Side-chain replacements in a minibinder against a DUF559 domain-containing protein

The target is a DUF559 domain-containing protein, with this sequence: MKTRKLDQLKLKQLKRIGATAYGLKKEETKRHTFRNATVRFGDHTDYIMRITSLLEVCVLALDGEGDFHSKNLSHQSKNSSVQLVIEMVIELMPDGDMFQLEQIIAILENDTDYIHFPKKLKKQIIKNQEPYEKGKTHQ

The starting minibinder has this sequence: SESLWKEVNELVKELYKIADELKKKEDDDDDDDDDEFEIIMLKAEGMQTMIKLRKVLIKLVKSL

In silico complex, binder last:
């Protein structure tokens, strides 16, 4: 029991250090606890290339093209490893909320029939489609 | 499933085309407003393709 106070001090210090360990941030929801890491990309092109490269590596691994035999790896490890990589790729990709994308595309294409088209912008587009203003072409 | 991997391959090909077009537009020294709208359109097309690909990958994981 003499070590109880020392163990409490050690545990406090270890918890403080561990809160930032591995670059992981704790996120708690009602049903789950997650540890999140942030990934940075240089631009949209870099993002696309890294996502697709991870998938190409998965294809190569599943295709069985390599002659490499590691005594520390098994066939189950290969399939399980590919599954884990694909799950990580899924986490890096836009969640299927298409509402914002639909609004962006509708604006870019002047699709004023879109149910959530901005009303002020729709009115201005319709106004610009009225008969030709003398000698001027507008897009 | 072989059909799921075929769909992945087609979406990846589309993504490569989009990335190539983005690189060309961003390397262009002619910096006008039409390029800005075209870049936004390409990024939106890429996001749409990524959303489709994500859905296919979710199905694919379940099939493994």
């Amino acid at each position: 029991m003499k070590t109880r106070k020392l163990d409490q001090l050690k545990l406090k210090q270890l918890k403080r250090i561990g809160a930032t360990a591995y670059g992981l941030k704790k996120e708690e929801t009602k049903r789950h606890t997650f540890r999140n890491a942030t990934v940075r990309f240089g631009d949209h092109t870099d993002y696309i290339m890294r996502i697709t490269s991870l998938l190409e590596v998965c294809v190569l691994a599943l295709d069985g093209e390599g002659d490499f035999h590691s005594k520390n790896l098994s066939h189950q490890s290969k399939n399980s490893s590919v599954q884990l990589v694909i799950e990580m790729v899924i986490e890096l990709m836009p969640d299927g909320d298409m509402f914002q994308l639909e609004q962006i595309i509708a604006i870019l294409e002047n699709d004023t029939d879109y149910i959530h088209f901005p009303k002020k912008l729709k009115k201005q587009i319709i106004k610009n489609q009225e008969p030709y203003e003398k000698g001027k072409t507008h897009q | 499933s072989e059909s799921l991997w075929k769909e992945v391959n087609e979406l990846v090909k589309e993504l490569y085309k989009i990335a190539d077009e983005l690189k060309k537009k961003e390397d262009d020294d002619d910096d006008d407003d039409d390029d800005e709208f075209e870049i936004i359109m390409l990024k939106a097309e890429g996001m749409q393709t990524m959303i489709k690909l994500r859905k296919v990958l979710i199905k694919l994981v379940k099939s493994l």

All structures and binding effects here are predicted rather than measured, and they may be mistaken.

1. Is the R54F/K55E variant predicted to bind worse than its parent, the best design so far (here the starting one)? Yes, far worse. Binder Arg54 hydrogen-bonds to the backbone of target Ile90 and lies against Ile90, Met93 and Asp95, while binder Lys55 has no steady contact. The variant cannot be placed reliably on the target. Losing the hydrogen bond and positive charge near an aspartate may be responsible.

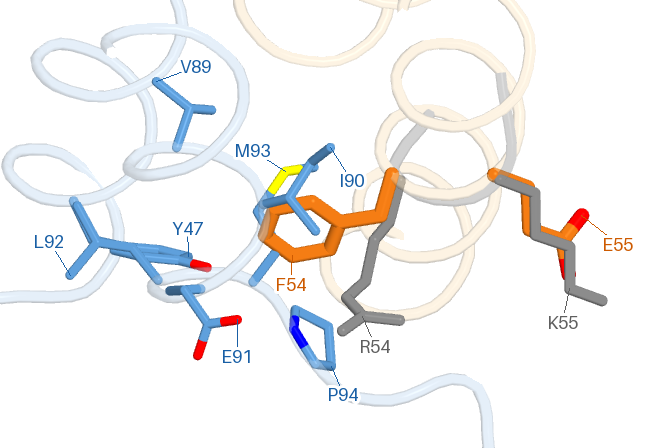
R54F and K55E laid onto the parent's pose near target Ile90, Met93 and Pro94, with old side chains gray, new ones orange and target residues blue. Here and below, any dashes link polar atoms that lie close in one sampled model; some don't hold up in repeat predictions, and the text doesn't count them.

2. Would the L22F/Q48L variant be a stronger or a weaker candidate for binding? Neither; it is predicted to be about equivalent. Binder Leu22 only grazes the target, whereas Phe22 rests on target His44 and Ile48. Binder Leu48 meets target Leu101 as the glutamine did, and binder Met47 loses target Pro94. The gains and the loss may cancel, and the parent stays.

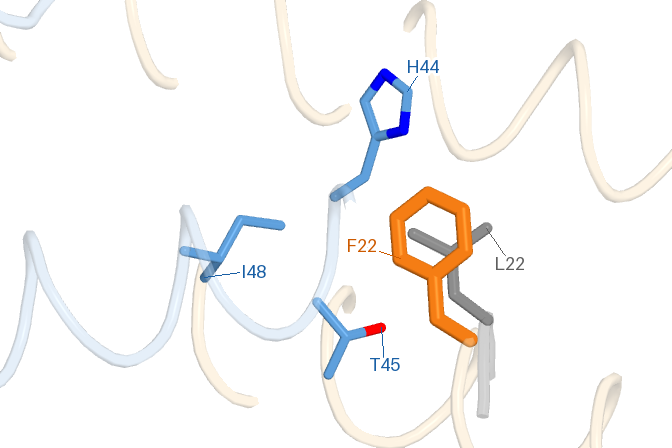
L22F beside target His44, Thr45 and Ile48.

3. Is A19I/K55Y positive, negative or null for predicted affinity? Null, most likely. Binder Ile19 adds target Thr45 to the alanine's contact with Ile48, and binder position 55 still has no steady partner. Binder Leu15 gains target Ile48, but binder Met50 loses it and Met47 leaves target Pro94, so the packing seems merely redistributed.

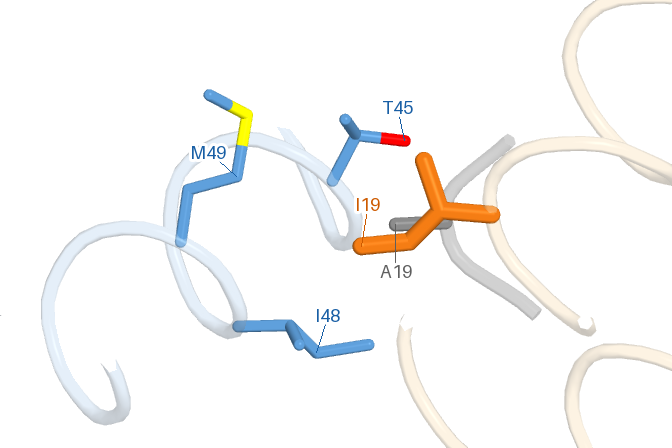
A19I with target Thr45, Ile48 and Met49.

4. Is the A19G/A44M variant expected to bind worse than the parent? Yes, by a wide margin. Binder Ala19 sits on target Ile48, and binder Ala44 brushes target Leu101 and Ile104. No dependable complex emerges after the replacements. Glycine may remove packing and loosen the first helix, while methionine may be too large for the alanine's space.

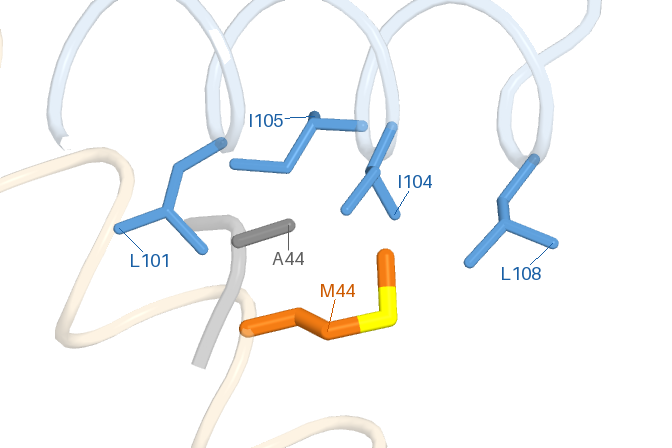
A44M with target Leu101, Ile104, Ile105 and Leu108.

5. Would W5F/V12F/L22G/R54E make a stronger or a weaker candidate? Weaker, the prediction suggests. In the parent, Trp5 covers target Val59, Leu62 and Ile86, Val12 meets target Thr52, Leu22 makes little contact, and Arg54 bonds to the backbone of target Ile90. The variant's placement is uncertain. A glutamate near target Asp95 could be repelled, but no single replacement can be blamed.

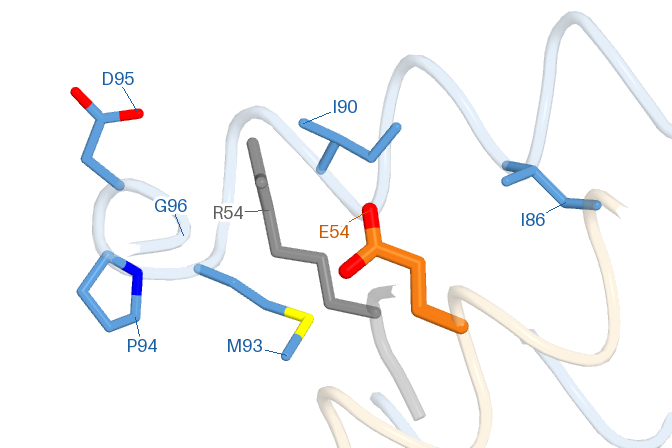
R54E near target Ile90, Met93 and Asp95.

6. How does I51K/L64M rate for computed affinity: positive, negative or null? Probably null. Binder Lys51 keeps the isoleucine's contacts with target Pro94 and Met98, perhaps through its long carbon chain, but loses Gly96. At the binder's end, Met64 extends beyond target Gln83 to Asn79 and Val82, with no net benefit for the pair.

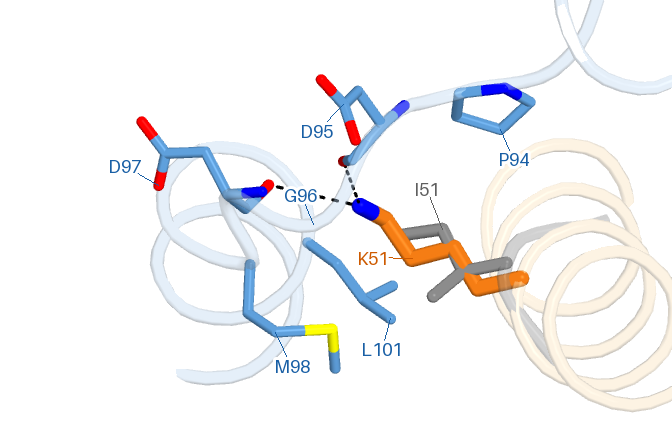
I51K near target Pro94, Gly96 and Met98.

7. Is the L15I/I40T variant modelled as a worse binder than the parent? Yes, it is worse. Binder Leu15 touches target Thr52 and binder Ile40 touches target Leu108, whereas the variant has no trustworthy position. Both new residues favor a helix less than those they replace, and threonine offers Leu108 less nonpolar surface. Either effect could contribute.

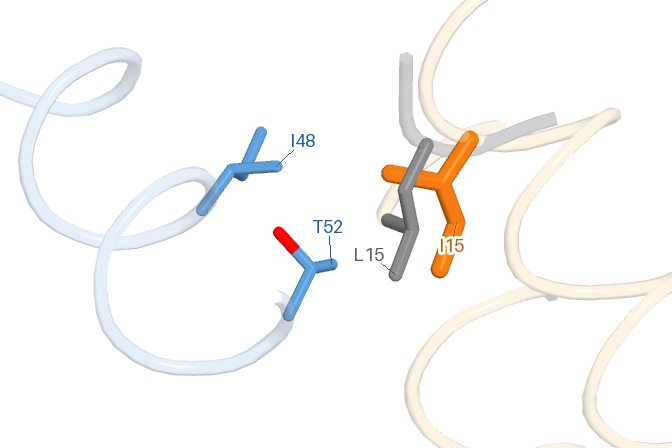
L15I beside target Ile48 and Thr52.

8. Would the V12Q/A19I variant be a stronger or a weaker candidate? Neither; its predicted binding seems equivalent. Binder Gln12 trades the valine's packing on target Thr52 for a hydrogen bond to that residue's backbone. Binder Ile19 spreads from target Ile48 to Thr45 and Met49 as well. Binder Leu15 gains target Ile48, and binder Met47 loses target Pro94. As in step 3, a design with more bulk at position 19 fares no better.

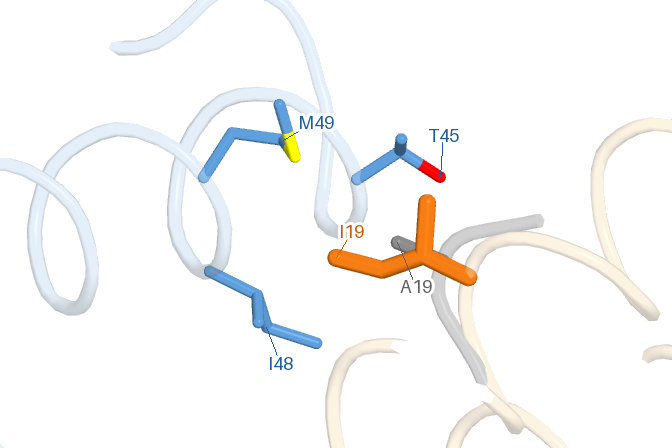
A19I against target Thr45, Ile48 and Met49.

9. Is I40P/A44M positive, negative or null for expected affinity? Strongly negative, most likely. Binder Ile40 rests on target Leu108, with binder Ala44 close to the same target helix, and the variant finds no convincing pose. Proline lacks the backbone hydrogen a helix needs and may disrupt the binder's second helix. A44M again accompanies a large loss, though it is never tested alone.

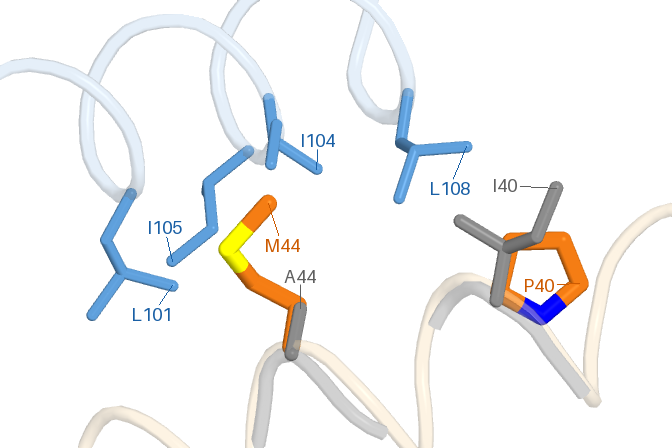
A44M and I40P laid onto the parent's pose near target Leu101, Ile104 and Leu108.

10. Is the M47Y/M50I variant predicted to bind worse than the parent? No, it is about the same. Binder Tyr47 keeps target Pro94 but loses Leu101. Binder Ile50 keeps target Tyr47, Met93 and Pro94 but loses Ile48 and Ile51. Among other adjustments, binder Arg54 gains a hydrogen bond to the backbone of target Met93, binder Tyr16 loses its bond to target Glu56, and binder Glu26 moves clear of the like-charged target Asp43. These changes appear to balance.

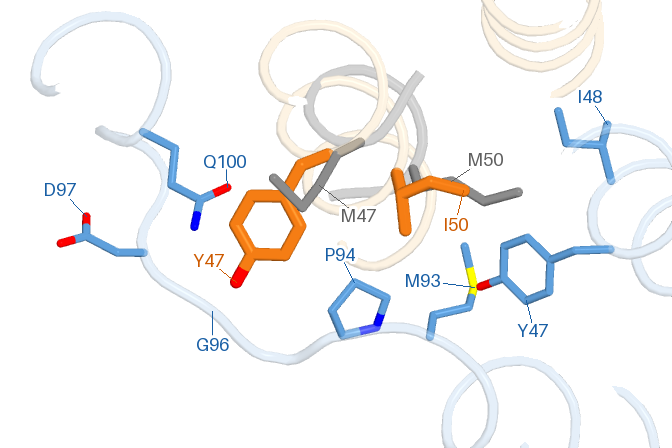
M50I and M47Y with target Tyr47, Met93, Pro94 and Gln100.

11. Would M50K/L57K give a stronger or a weaker candidate? Much weaker, by prediction. Binder Met50 nestles among target Tyr47, Ile48, Ile51, Met93 and Pro94, and binder Leu57 among target Leu55, Ile86, Ile90 and Met93. The lysine variant cannot be positioned with confidence, plausibly because burying charges on such a nonpolar surface is costly.

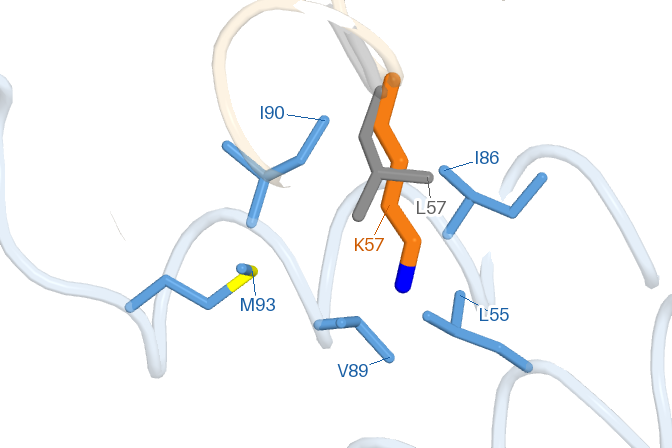
L57K laid onto the parent's pose among target Leu55, Ile86, Ile90 and Met93.

12. How does Q48L/I51M rate for predicted affinity: positive, negative or null? Strongly positive, most likely, and this variant becomes the parent. Where binder Gln48 reaches only target Leu101, Leu48 also reaches Ile104 and Ile105. Binder Met51 retains target Pro94 and Gly96 and exchanges Met98 for Leu101. Together they seem to cover the nonpolar face of this target helix better. Q48L brings no gain alongside L22F in step 2, so it cannot simply be given the credit.

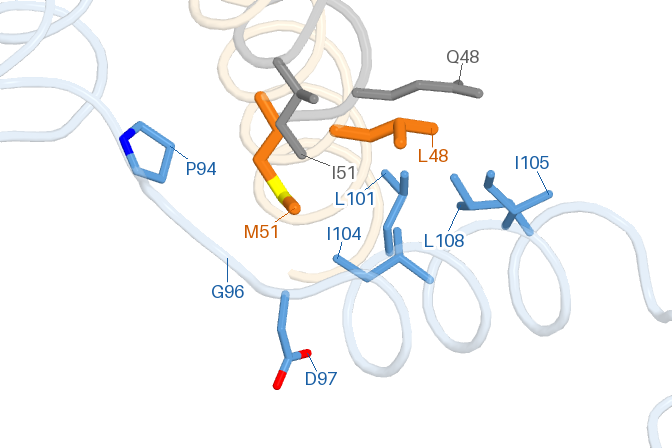
I51M and Q48L with target Pro94, Leu101, Ile104 and Ile105.

13. Is the L22I/L57I/V61Y/L64Y variant expected to bind worse than its parent? Yes, far worse. Binder Leu22 is peripheral, but Leu57 fills the nonpolar patch around target Ile86 and Ile90. Binder Val61 meets target Gln83, Ile86 and Glu87, and binder Leu64 meets Gln83. With no reliable structure for the variant, altered branching at 57 and crowding by the tyrosines remain guesses.

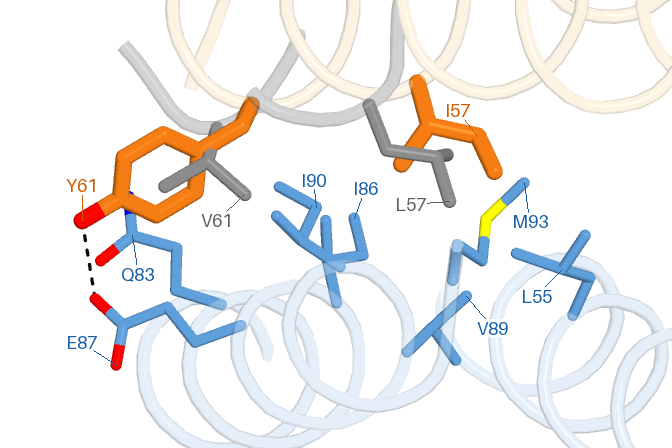
L57I and V61Y near target Leu55, Gln83, Ile86 and Ile90.

14. Would the V12G/M50Y variant be a stronger or a weaker candidate? Far weaker, as modelled. Binder Val12 contacts target Thr52, and binder Met50 fits against target Tyr47, Ile48, Ile51 and Pro94. The variant has no well-defined placement. Glycine may destabilize the first helix, and a rigid ring may not fit where flexible methionine does.

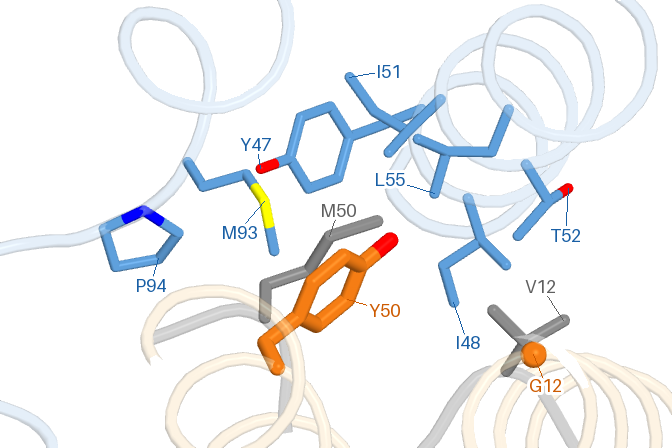
M50Y and V12G with target Tyr47, Ile48, Thr52 and Pro94.

15. Is L15Y/M41F/M50L/M51L positive, negative or null for computed affinity? Negative, most likely. The binder shifts, and its residue 15 moves from target Thr52 to His44, Tyr47 and Ile48. Binder Phe41 keeps target Leu108, while binder Leu50 exchanges target Ile48 and Ile51 for Met93. Binder Leu51 gives up target Pro94 and Leu101 for Asp95 and Met98, and binder Tyr16 loses its bond to target Glu56. The new contacts apparently do not repay the lost ones.

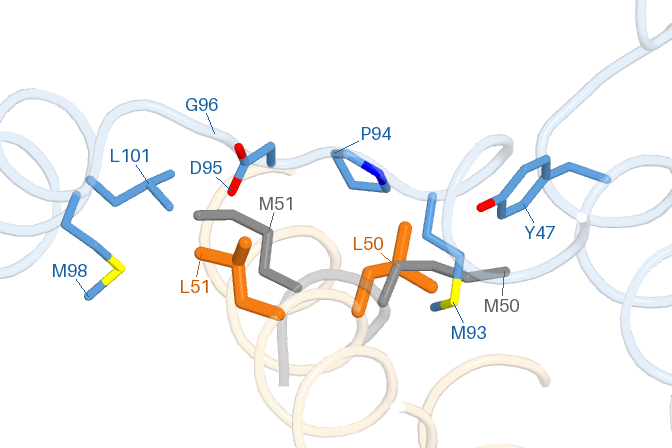
M51L and M50L near target Tyr47, Met93, Pro94 and Met98.

16. Is the L15T/Y16N/M51F/L53S variant predicted to bind worse than the parent? Yes, it is worse. Binder Thr15 adds a hydrogen bond to target Thr52, and binder Phe51 spreads across the target loop around Gly96. However, binder Asn16 loses the tyrosine's packing on target Met49 and Thr52 and its bond to Glu56. Binder Ser53 scarcely reaches target Met93, where the leucine rested, and binder Leu48 loses target Ile104. These losses seem to outweigh the gains.

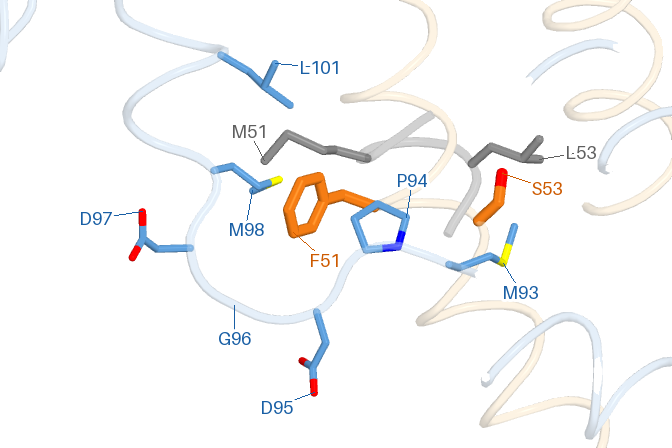
M51F and L53S with target Met93, Pro94, Gly96 and Leu101.

17. Would K43Y/M47Y make a stronger or a weaker candidate? Weaker, it seems from the prediction. Binder Tyr43 lies on target His44 as the lysine did. Binder Tyr47 keeps target Pro94, adds Ile104 and hydrogen-bonds to Gln100, while binder Tyr16 gains a bond to target Thr52. The contacts do not explain the decline.

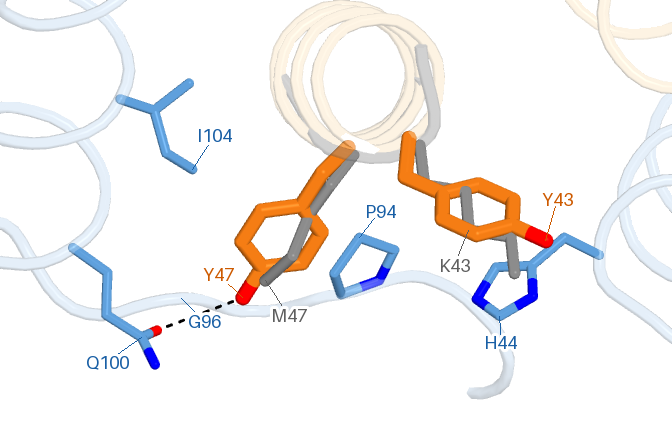
M47Y and K43Y with target His44, Pro94, Gln100 and Ile104.

18. How does W5I/Y16Q/M47Y/R54K rate for predicted affinity: positive, negative or null? Positive, most likely, and all four replacements are kept. Binder Ile5 holds target Val59 and Leu62 but loses Ile86. Binder Gln16 preserves the tyrosine's contacts and adds a hydrogen bond to target Thr52. Binder Tyr47 reaches beyond target Pro94 to Leu101 and Ile104 and bonds to Gln100. Binder Lys54 stays on target Ile90 and Met93, moves its backbone bond from Ile90 to Pro94, and loses the parent's salt bridge to Asp95. The added hydrogen bonds may help, but M47Y also appears without benefit in steps 10 and 17, so the gain belongs to the combination.

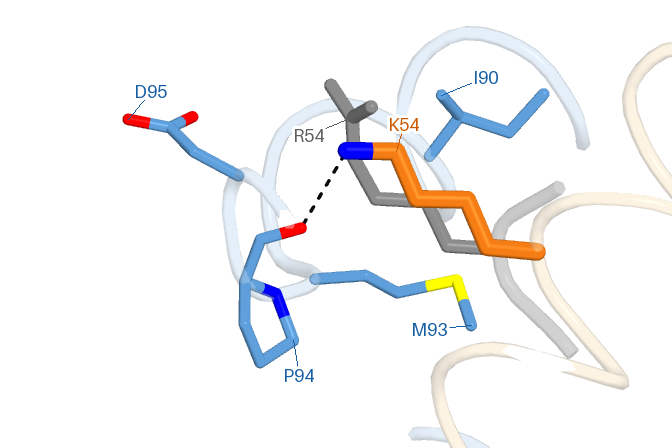
R54K with target Ile90, Met93, Pro94 and Asp95.

The best design overall carries W5I, Y16Q, M47Y, Q48L, I51M and R54K, has a confidently modelled interface, and is predicted to bind far better than the start. Its sequence is: SESLIKEVNELVKELQKIADELKKKEDDDDDDDDDEFEIIMLKAEGYLTMMKLKKVLIKLVKSL

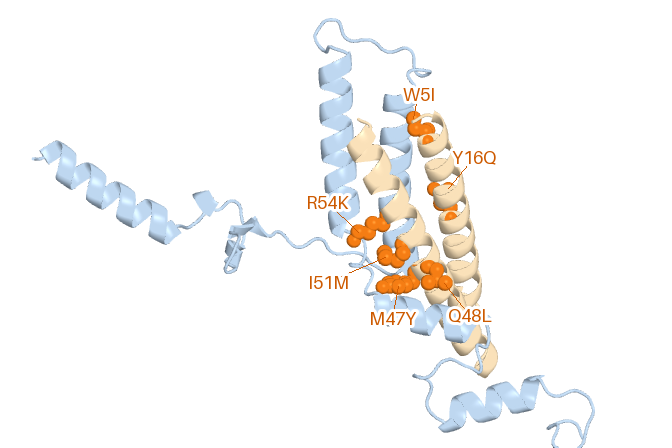
The whole final complex, with the target pale blue, the binder pale orange and side chains that differ from the start as orange spheres.

The predictions favor a binder whose second helix presents a broad nonpolar face. Binder Leu48 and Met51 together cover the target from Pro94 to Leu108, binder Met50 sits by target Tyr47 and Met93, and binder Leu57 fills the patch formed by target Leu55, Ile86, Ile90 and Met93. Around this core, they favor hydrogen-bonding side chains: Gln16 toward target Thr52 and Glu56, binder Tyr47 toward target Gln100 in the final combination, and lysine or arginine at 54 toward the target backbone. Aliphatic residues at binder positions 5, 12 and 15 supply packing from the first helix.

Every step changes several residues, so the cautions are inferences. The predictions disfavor designs with charges at binder positions 50 and 57, phenylalanine or glutamate at 54, methionine at 44, tyrosine at 43, 50 or 61, or glycine or proline within the contacting helices.